# Single replacements in a nanobody against a Suppressor of fused-like protein

The target is a Suppressor of fused-like domain-containing protein from Bacteroidota.

Target sequence: MSFWDKVKKIMSSGAEESSPDKKDTEITAGGSTVYRYEDQSDDKDPKNLFPEVQCVYLDEIEEHLTKYIAEPDMVFHEIISELVHIDVHWIKPSANYPYHILVTSGMSDLAMHVPDEVENKESYERAELMVVLPADWKIGEEEFQDDNNYWPVYFLKRLARFPHEYKTWLGYGHTIPNGMEAEDIANTGFGCMLLLPPMLSFDEEFLELKTKDGNLINFYAMIPVYKEEMDYKLEEGTDALLDLFDEYGISELVDIDRPNVCKDR

Starting nanobody, numbered sequentially along the chain: EVQLVESGGGLVQPGRSLTLSCAASGFTSGIFSSGWYRQAPGKQRELVAAIAQKYTYYADSVKGRFTISRDNAKNSIYLQMNSLRPEDTALYYCAASGRDRPVDLYWGQGTQVTVSS

Folding the sequences together gives this model.
Amino acid sequence: MSFWDKVKKIMSSGAEESSPDKKDTEITAGGSTVYRYEDQSDDKDPKNLFPEVQCVYLDEIEEHLTKYIAEPDMVFHEIISELVHIDVHWIKPSANYPYHILVTSGMSDLAMHVPDEVENKESYERAELMVVLPADWKIGEEEFQDDNNYWPVYFLKRLARFPHEYKTWLGYGHTIPNGMEAEDIANTGFGCMLLLPPMLSFDEEFLELKTKDGNLINFYAMIPVYKEEMDYKLEEGTDALLDLFDEYGISELVDIDRPNVCKDR
Amino acid sequence: EVQLVESGGGLVQPGRSLTLSCAASGFTSGIFSSGWYRQAPGKQRELVAAIAQKYTYYADSVKGRFTISRDNAKNSIYLQMNSLRPEDTALYYCAASGRDRPVDLYWGQGTQVTVSS
């Protein structure tokens, strides 16, 4: 069984996304739903810079991380937050996980707007994001002044806020381009983020956190991909892209030097 | 029952090499990850090297001198230690986790490495 076969199985057993009949969506040849958003005027009301509801699930998220991965070594806190207060929890390399793991909290403080067409939509309303970085990635307060080191944290926080800002949702298999042209991210050729179940842990129970107040938090791996890979996924579907990732040995661990598996497609 | 048994420690001169071995048993679903820690007198235990699938970690103090490897057929984990220095003197511990619960780390008893002229 290949690395991504487990992900395909998880995604096929999740909520089946129905074809939306809303005017601001469309379905690609690969079966992906495309949501288009107008650039809204800034909603920068000063009162939105200090959300009244924050840290709702912080303790439960920290407990969940400790149970399935490790106790976080450090937390990168936001000082000023729009809509939600996003913290990034840093788990340093260990014998269990010889790479860096960064996980958000605060995204799940608000429910995302999941379309009514989604089966069991309440199960997909709350999420947190994570990214896995190689052991030699430069992480720290000084290192993060360089955008070439900081972009994973930047995008974790931006995507964690995105569904609340645009009154929409994020789910497994979604792609979010860096601007309309899928512009290069920092010093990389990546232009898009793909959201998948985090699979570098083999414990499937990590994927969902059942909160004490009866909600469900899903964890998504944020995986940078090339524009051509996003285009291929939109045309041929997520499973087809994951087959190529298996062929080239690509995992959810960020590797800025990995091949673009769709460059000549 | 999970067991990790280290071997290969000993007294060596500076600049020489030593290979530590760790024989693993009892991982019914296989080994997820493994690594080597060391603890010198008066210091805290530190991660020296780790391996999970194709991903490796090395502490800065050993990078370029030590190599971790795994032999899945023998369920064994190795630490090749080259260009040994007195500062490498420590009790070395093998650690590993299983696929069923990757967060649960199992430990060996340790093997002493002493680097001295």

All structures and binding outcomes here are predictions from modeled interfaces, not measurements.

## 1. F32N

The replacement F32N, in CDR1, improves predicted binding and is carried forward. Binder Phe32 lies against target Tyr97, Leu200 and Phe202, whereas the smaller, polar Asn32 only grazes target Asn96.

Elsewhere, binder Ala50 shifts its contact from target Ala95 to Pro98, and binder Tyr55 gains target Pro98 and Pro134. Binder Ser33 and Lys54 lose hydrogen bonds to the backbones of target Asn96 and Gly249, respectively. This mixture of gains and losses does not clearly explain the improvement.

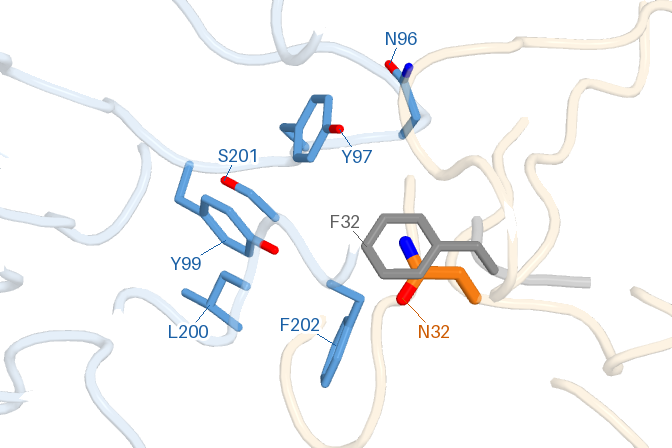
F32N near target Asn96, Tyr97, Leu200 and Phe202, with the old side chain gray, the new one orange and target residues blue. Here and below, any dashes link polar atoms that lie close in one sampled model; the discussion ignores those that don't recur across predictions.

## 2. Y55L

With Y55L in CDR2, predicted binding is reduced relative to the best design so far. Binder Tyr55 contacts target Pro98, Tyr99, Pro134 and Leu253 and hydrogen-bonds to the backbone of target Ala135. Leucine keeps only Tyr99 and Leu253, and binder Ala50 also loses target Pro98. Hydrophobicity alone appears insufficient without the reach and hydroxyl group of tyrosine.

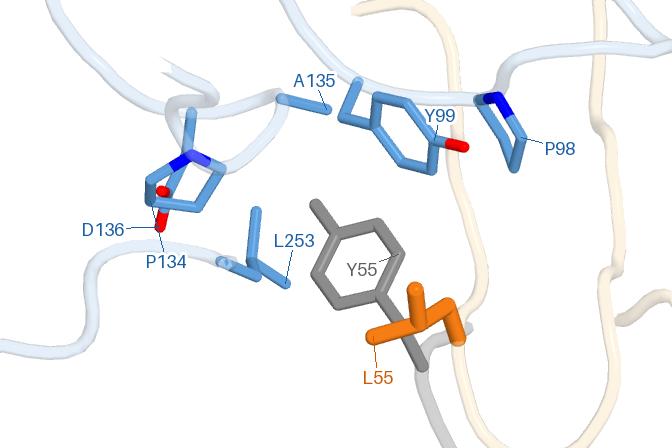
Y55L beside target Pro98, Tyr99, Pro134, Ala135 and Leu253.

## 3. L105S

In CDR3, L105S greatly reduces predicted binding. Binder Leu105 rests on target Ala95 and Asn96, and serine trades this packing for a hydrogen bond to Asn96. The nanobody shifts on the target, and binder Arg101 loses its salt bridge to target Asp203. The new polar contact probably cannot compensate for the missing nonpolar bulk.

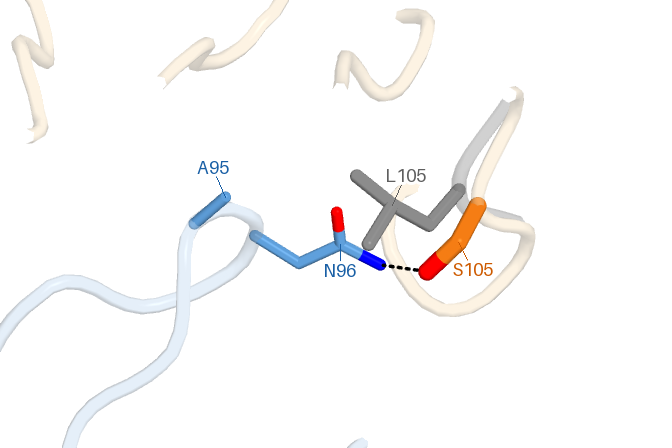
L105S next to target Ala95 and Asn96.

## 4. S33K

Predicted binding is sharply reduced by S33K in CDR1. Binder Ser33 hydrogen-bonds to the backbone of target Ala95 and sits against target Asn96. The lysine variant cannot be placed reliably on the target, suggesting that a long, charged side chain does not fit so close to this loop.

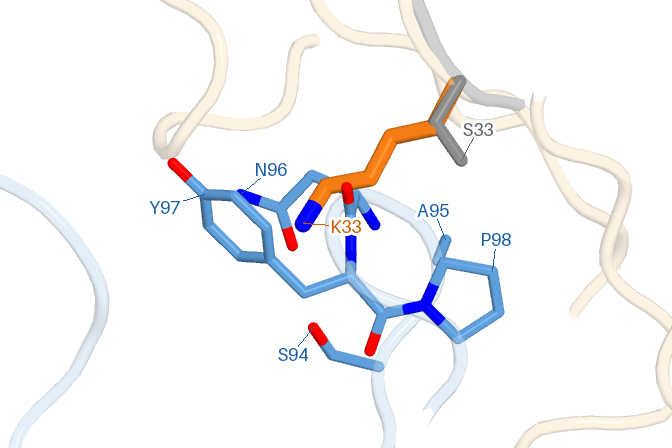
S33K superimposed on the earlier design's pose, with target Ser94 through Pro98.

## 5. V103N

This step introduces V103N in CDR3, and predicted binding is strongly reduced. Binder Val103 meets target Tyr68 and Ile69 on a helix, while its backbone hydrogen-bonds to target Asn96 and Tyr97. No dependable binding arrangement emerges with asparagine, whose polar amide is probably a poor partner for the hydrophobic helix residues.

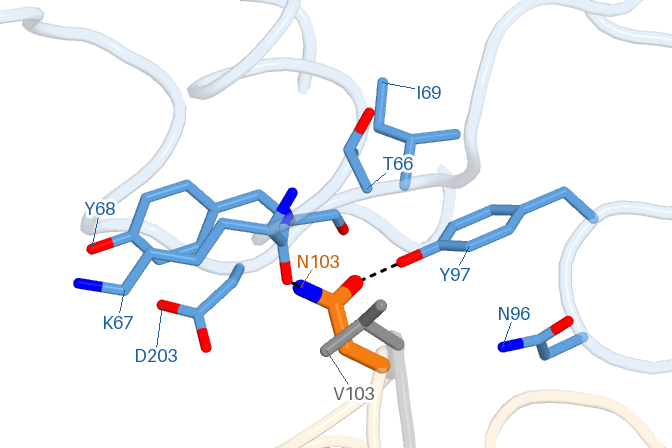
V103N with target Tyr68, Ile69, Asn96 and Tyr97.

## 6. D100A

The CDR3 replacement D100A leaves predicted binding essentially unchanged. Both aspartate and alanine make only marginal contact with target Asp203, so the negative charge at this binder position seems to matter little. The best design so far keeps Asp100.

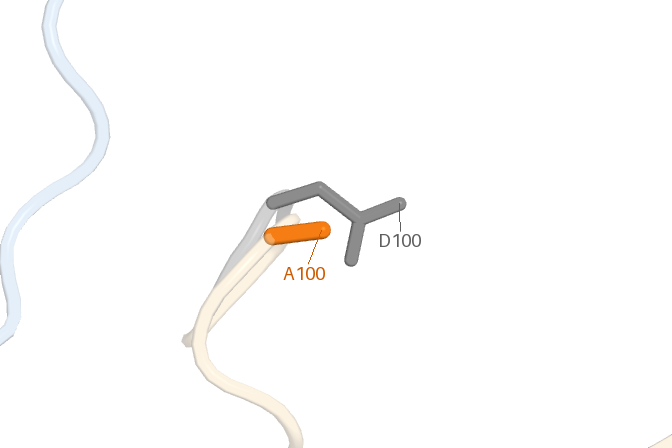
D100A, with no target residue near enough to be drawn.

## 7. L105D

Predicted binding is greatly reduced with L105D. In place of the leucine that covers target Ala95 and Asn96, aspartate leaves the modeled complex uncertain. Like serine, it removes nonpolar surface, and it may add the cost of stripping water from a charged group.

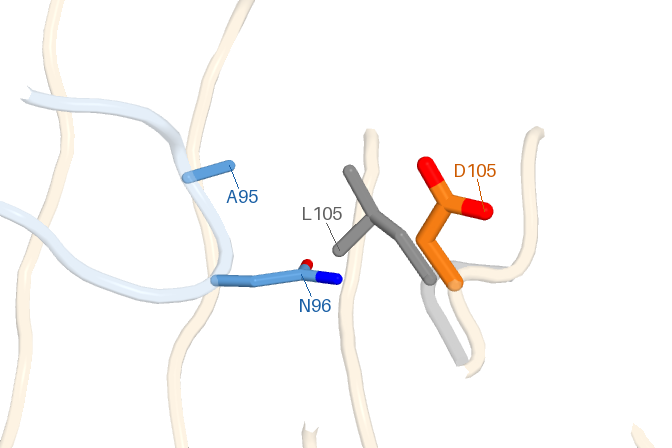
L105D beside target Ala95 and Asn96.

## 8. N32Y

N32Y returns an aromatic ring to this CDR1 position and reduces predicted binding. Whereas binder Asn32 hardly reaches the target, tyrosine contacts target Tyr97 and Phe202 and hydrogen-bonds to target Tyr99 and the Leu200 backbone.

Binder Ser33 and Tyr55 gain hydrogen bonds to the target's Asn96 backbone and Ser251, respectively, and binder Tyr57 gains target Pro98. However, the packing that binder Ala50 and Tyr55 acquire in step 1 is lost. Both aromatic residues fare worse than asparagine despite touching more of the target, and the contacts do not settle why.

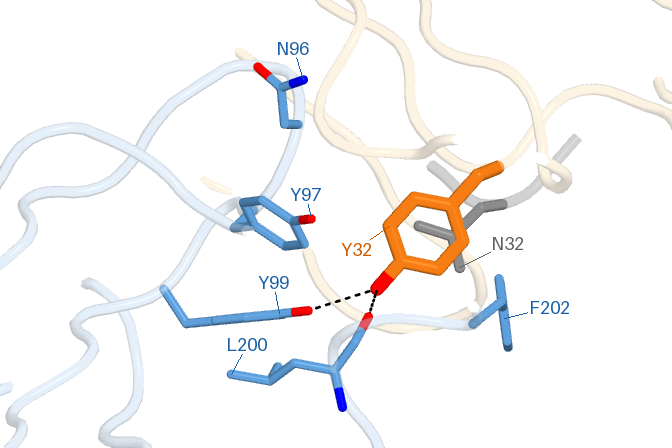
N32Y among target Tyr97, Tyr99, Leu200 and Phe202.

## 9. Y55W

Enlarging a CDR2 ring through Y55W reduces predicted binding. Tryptophan retains target Leu253 but loses Pro98, Tyr99, Pro134 and the hydrogen bond to the Ala135 backbone. Together with step 2, this suggests that the site suits the shape and hydroxyl group of tyrosine more than hydrophobic bulk in general.

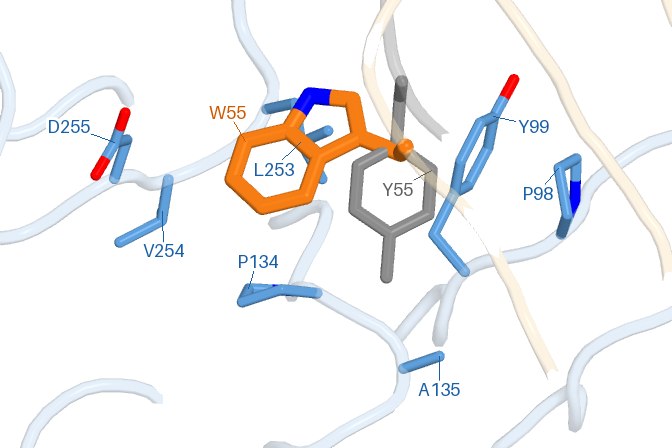
Y55W near target Pro98, Tyr99, Pro134, Ala135 and Leu253.

## 10. A50M

A large reduction in predicted binding follows A50M in CDR2. Binder Ala50 touches target Pro98 with a side chain that is only a methyl group. The methionine variant has no reliable placement, plausibly because its longer side chain crowds the target loop.

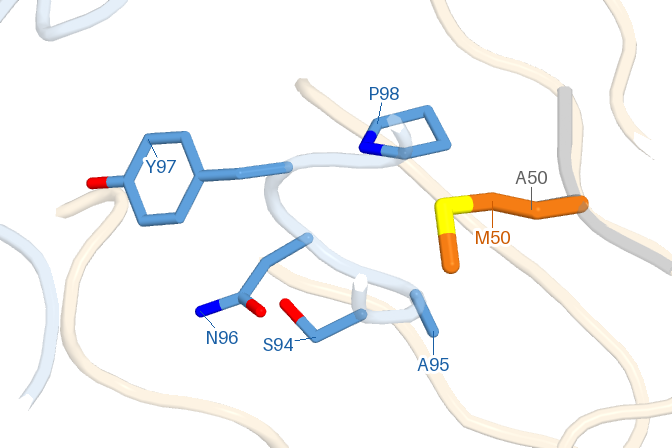
A50M overlaid on the earlier design's pose, with target Ser94 through Pro98.

## 11. L105I

With L105I, predicted binding is reduced. Isoleucine keeps the contact with target Asn96 but loses Ala95, and the backbone of binder Val103 no longer hydrogen-bonds to target Tyr97. The penalty is smaller than for serine or aspartate, which suggests that nonpolar character helps and that the position of the side-chain branch also matters.

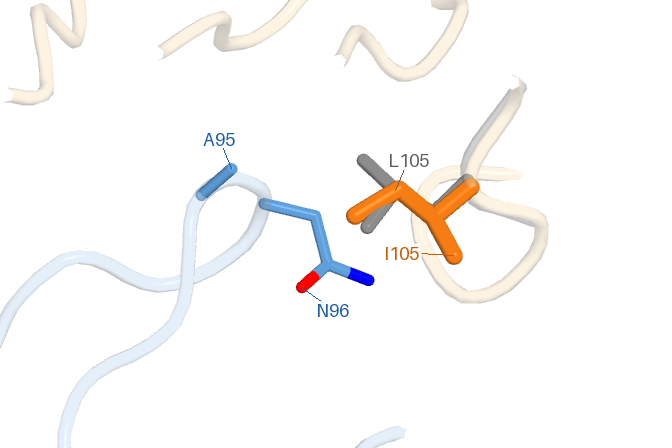
L105I alongside target Ala95 and Asn96.

## 12. V103F

The replacement V103F strongly reduces predicted binding. Valine fits against target Tyr68 and Ile69, but phenylalanine yields no trustworthy complex. The ring is probably too large, and with step 5 this points to a site that selects for both compact shape and hydrophobicity.

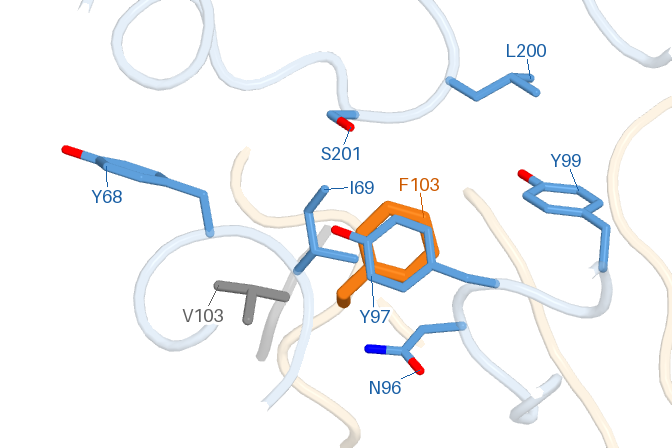
V103F superimposed on the earlier design's pose, near target Tyr68, Ile69, Asn96 and Tyr97.

## 13. Q53W

Predicted binding is improved by Q53W in CDR2, which joins F32N in the best design so far. Binder Gln53 contacts target Phe3, whereas tryptophan lies against target Gly249 and Ser251. These small loop residues may leave an accessible surface for a broad, flat ring.

Binder Asn32 also gains contact with target Ser201, and binder Ser33 and Lys54 recover their hydrogen bonds to the target backbone at Asn96 and Gly249. The packing that binder Ala50 and Tyr55 gain in step 1 disappears, so it seems not to be essential.

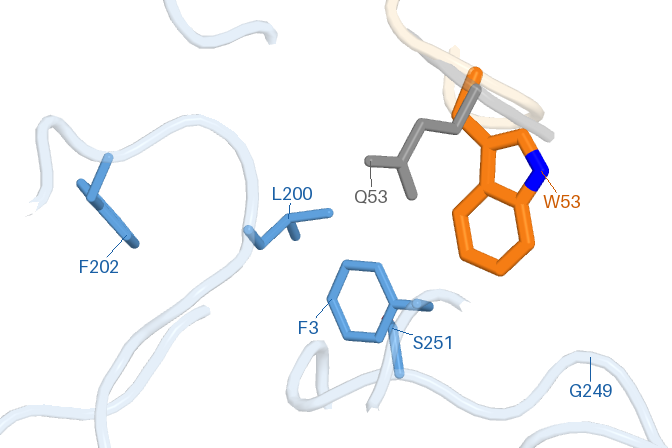
Q53W with target Phe3, Leu200, Phe202, Gly249 and Ser251.

## 14. S33Q

Made in the design carrying F32N and Q53W, S33Q greatly reduces predicted binding. Binder Ser33 now hydrogen-bonds to the backbones of target Ala95 and Asn96, and glutamine leaves the binding geometry unresolved. Because neutral glutamine and charged lysine both fare poorly, length is a likelier cause than charge.

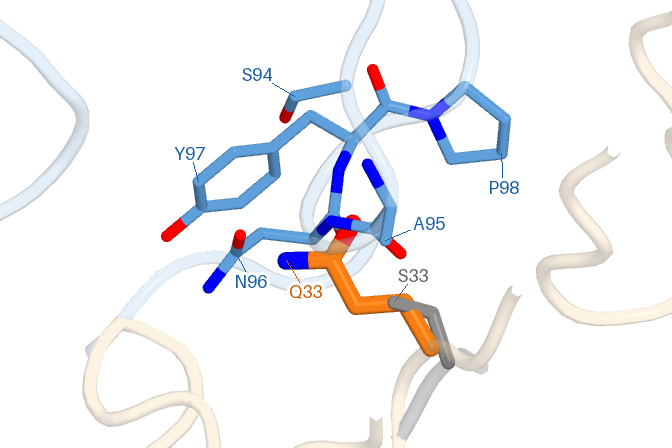
S33Q overlaid on the earlier design's pose, with target Ser94 through Pro98.

## 15. I51P

With I51P in CDR2, predicted binding is sharply reduced. Binder Ile51 only brushes target Pro98, so losing that contact hardly explains why the variant cannot be positioned reliably. Proline lacks a backbone amide hydrogen and restricts the chain, and it may distort the strand leading into the CDR2 loop.

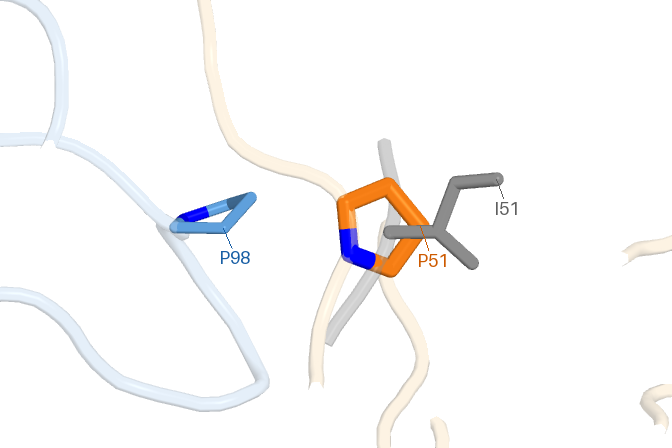
I51P superimposed on the earlier design's pose, beside target Pro98.

## Final design and target preferences

The best design overall carries F32N and Q53W. Its predicted binding is improved over the starting nanobody, and its interface is modeled with confidence.

Final sequence: EVQLVESGGGLVQPGRSLTLSCAASGFTSGINSSGWYRQAPGKQRELVAAIAWKYTYYADSVKGRFTISRDNAKNSIYLQMNSLRPEDTALYYCAASGRDRPVDLYWGQGTQVTVSS

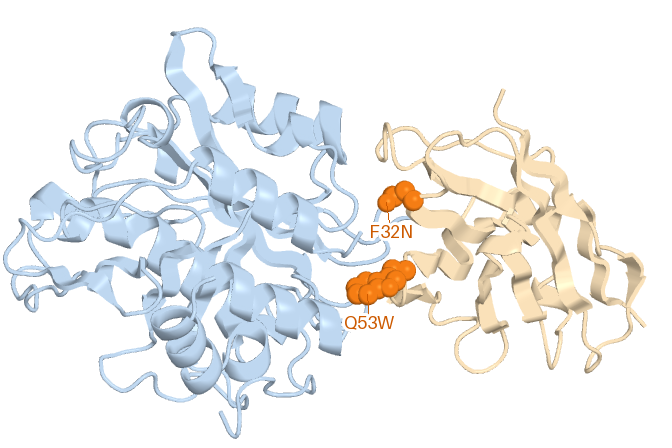
The whole final complex, with the target pale blue, the binder pale orange and the changed side chains, Asn32 and Trp53, as orange spheres.

The predictions favor a close fit around the target loop from Pro93 to Tyr99. On the binder, this means a small hydrogen-bonding serine at 33, a small alanine at 50, leucine at 105, and a compact, nonpolar valine at 103 against the neighboring target helix. Binder Tyr37, Leu47, Ala52, Tyr57 and Pro102 also line this loop, although no step tests them.

Toward target Gly249, Ser251 and Leu253, the predictions favor a broad tryptophan ring at binder position 53 and tyrosine, rather than leucine or tryptophan, at 55. At binder position 32, they prefer asparagine to either aromatic residue examined. They disfavor long side chains at 33 and 50, polar ones at 103 and 105, a bulky ring at 103 and proline at 51.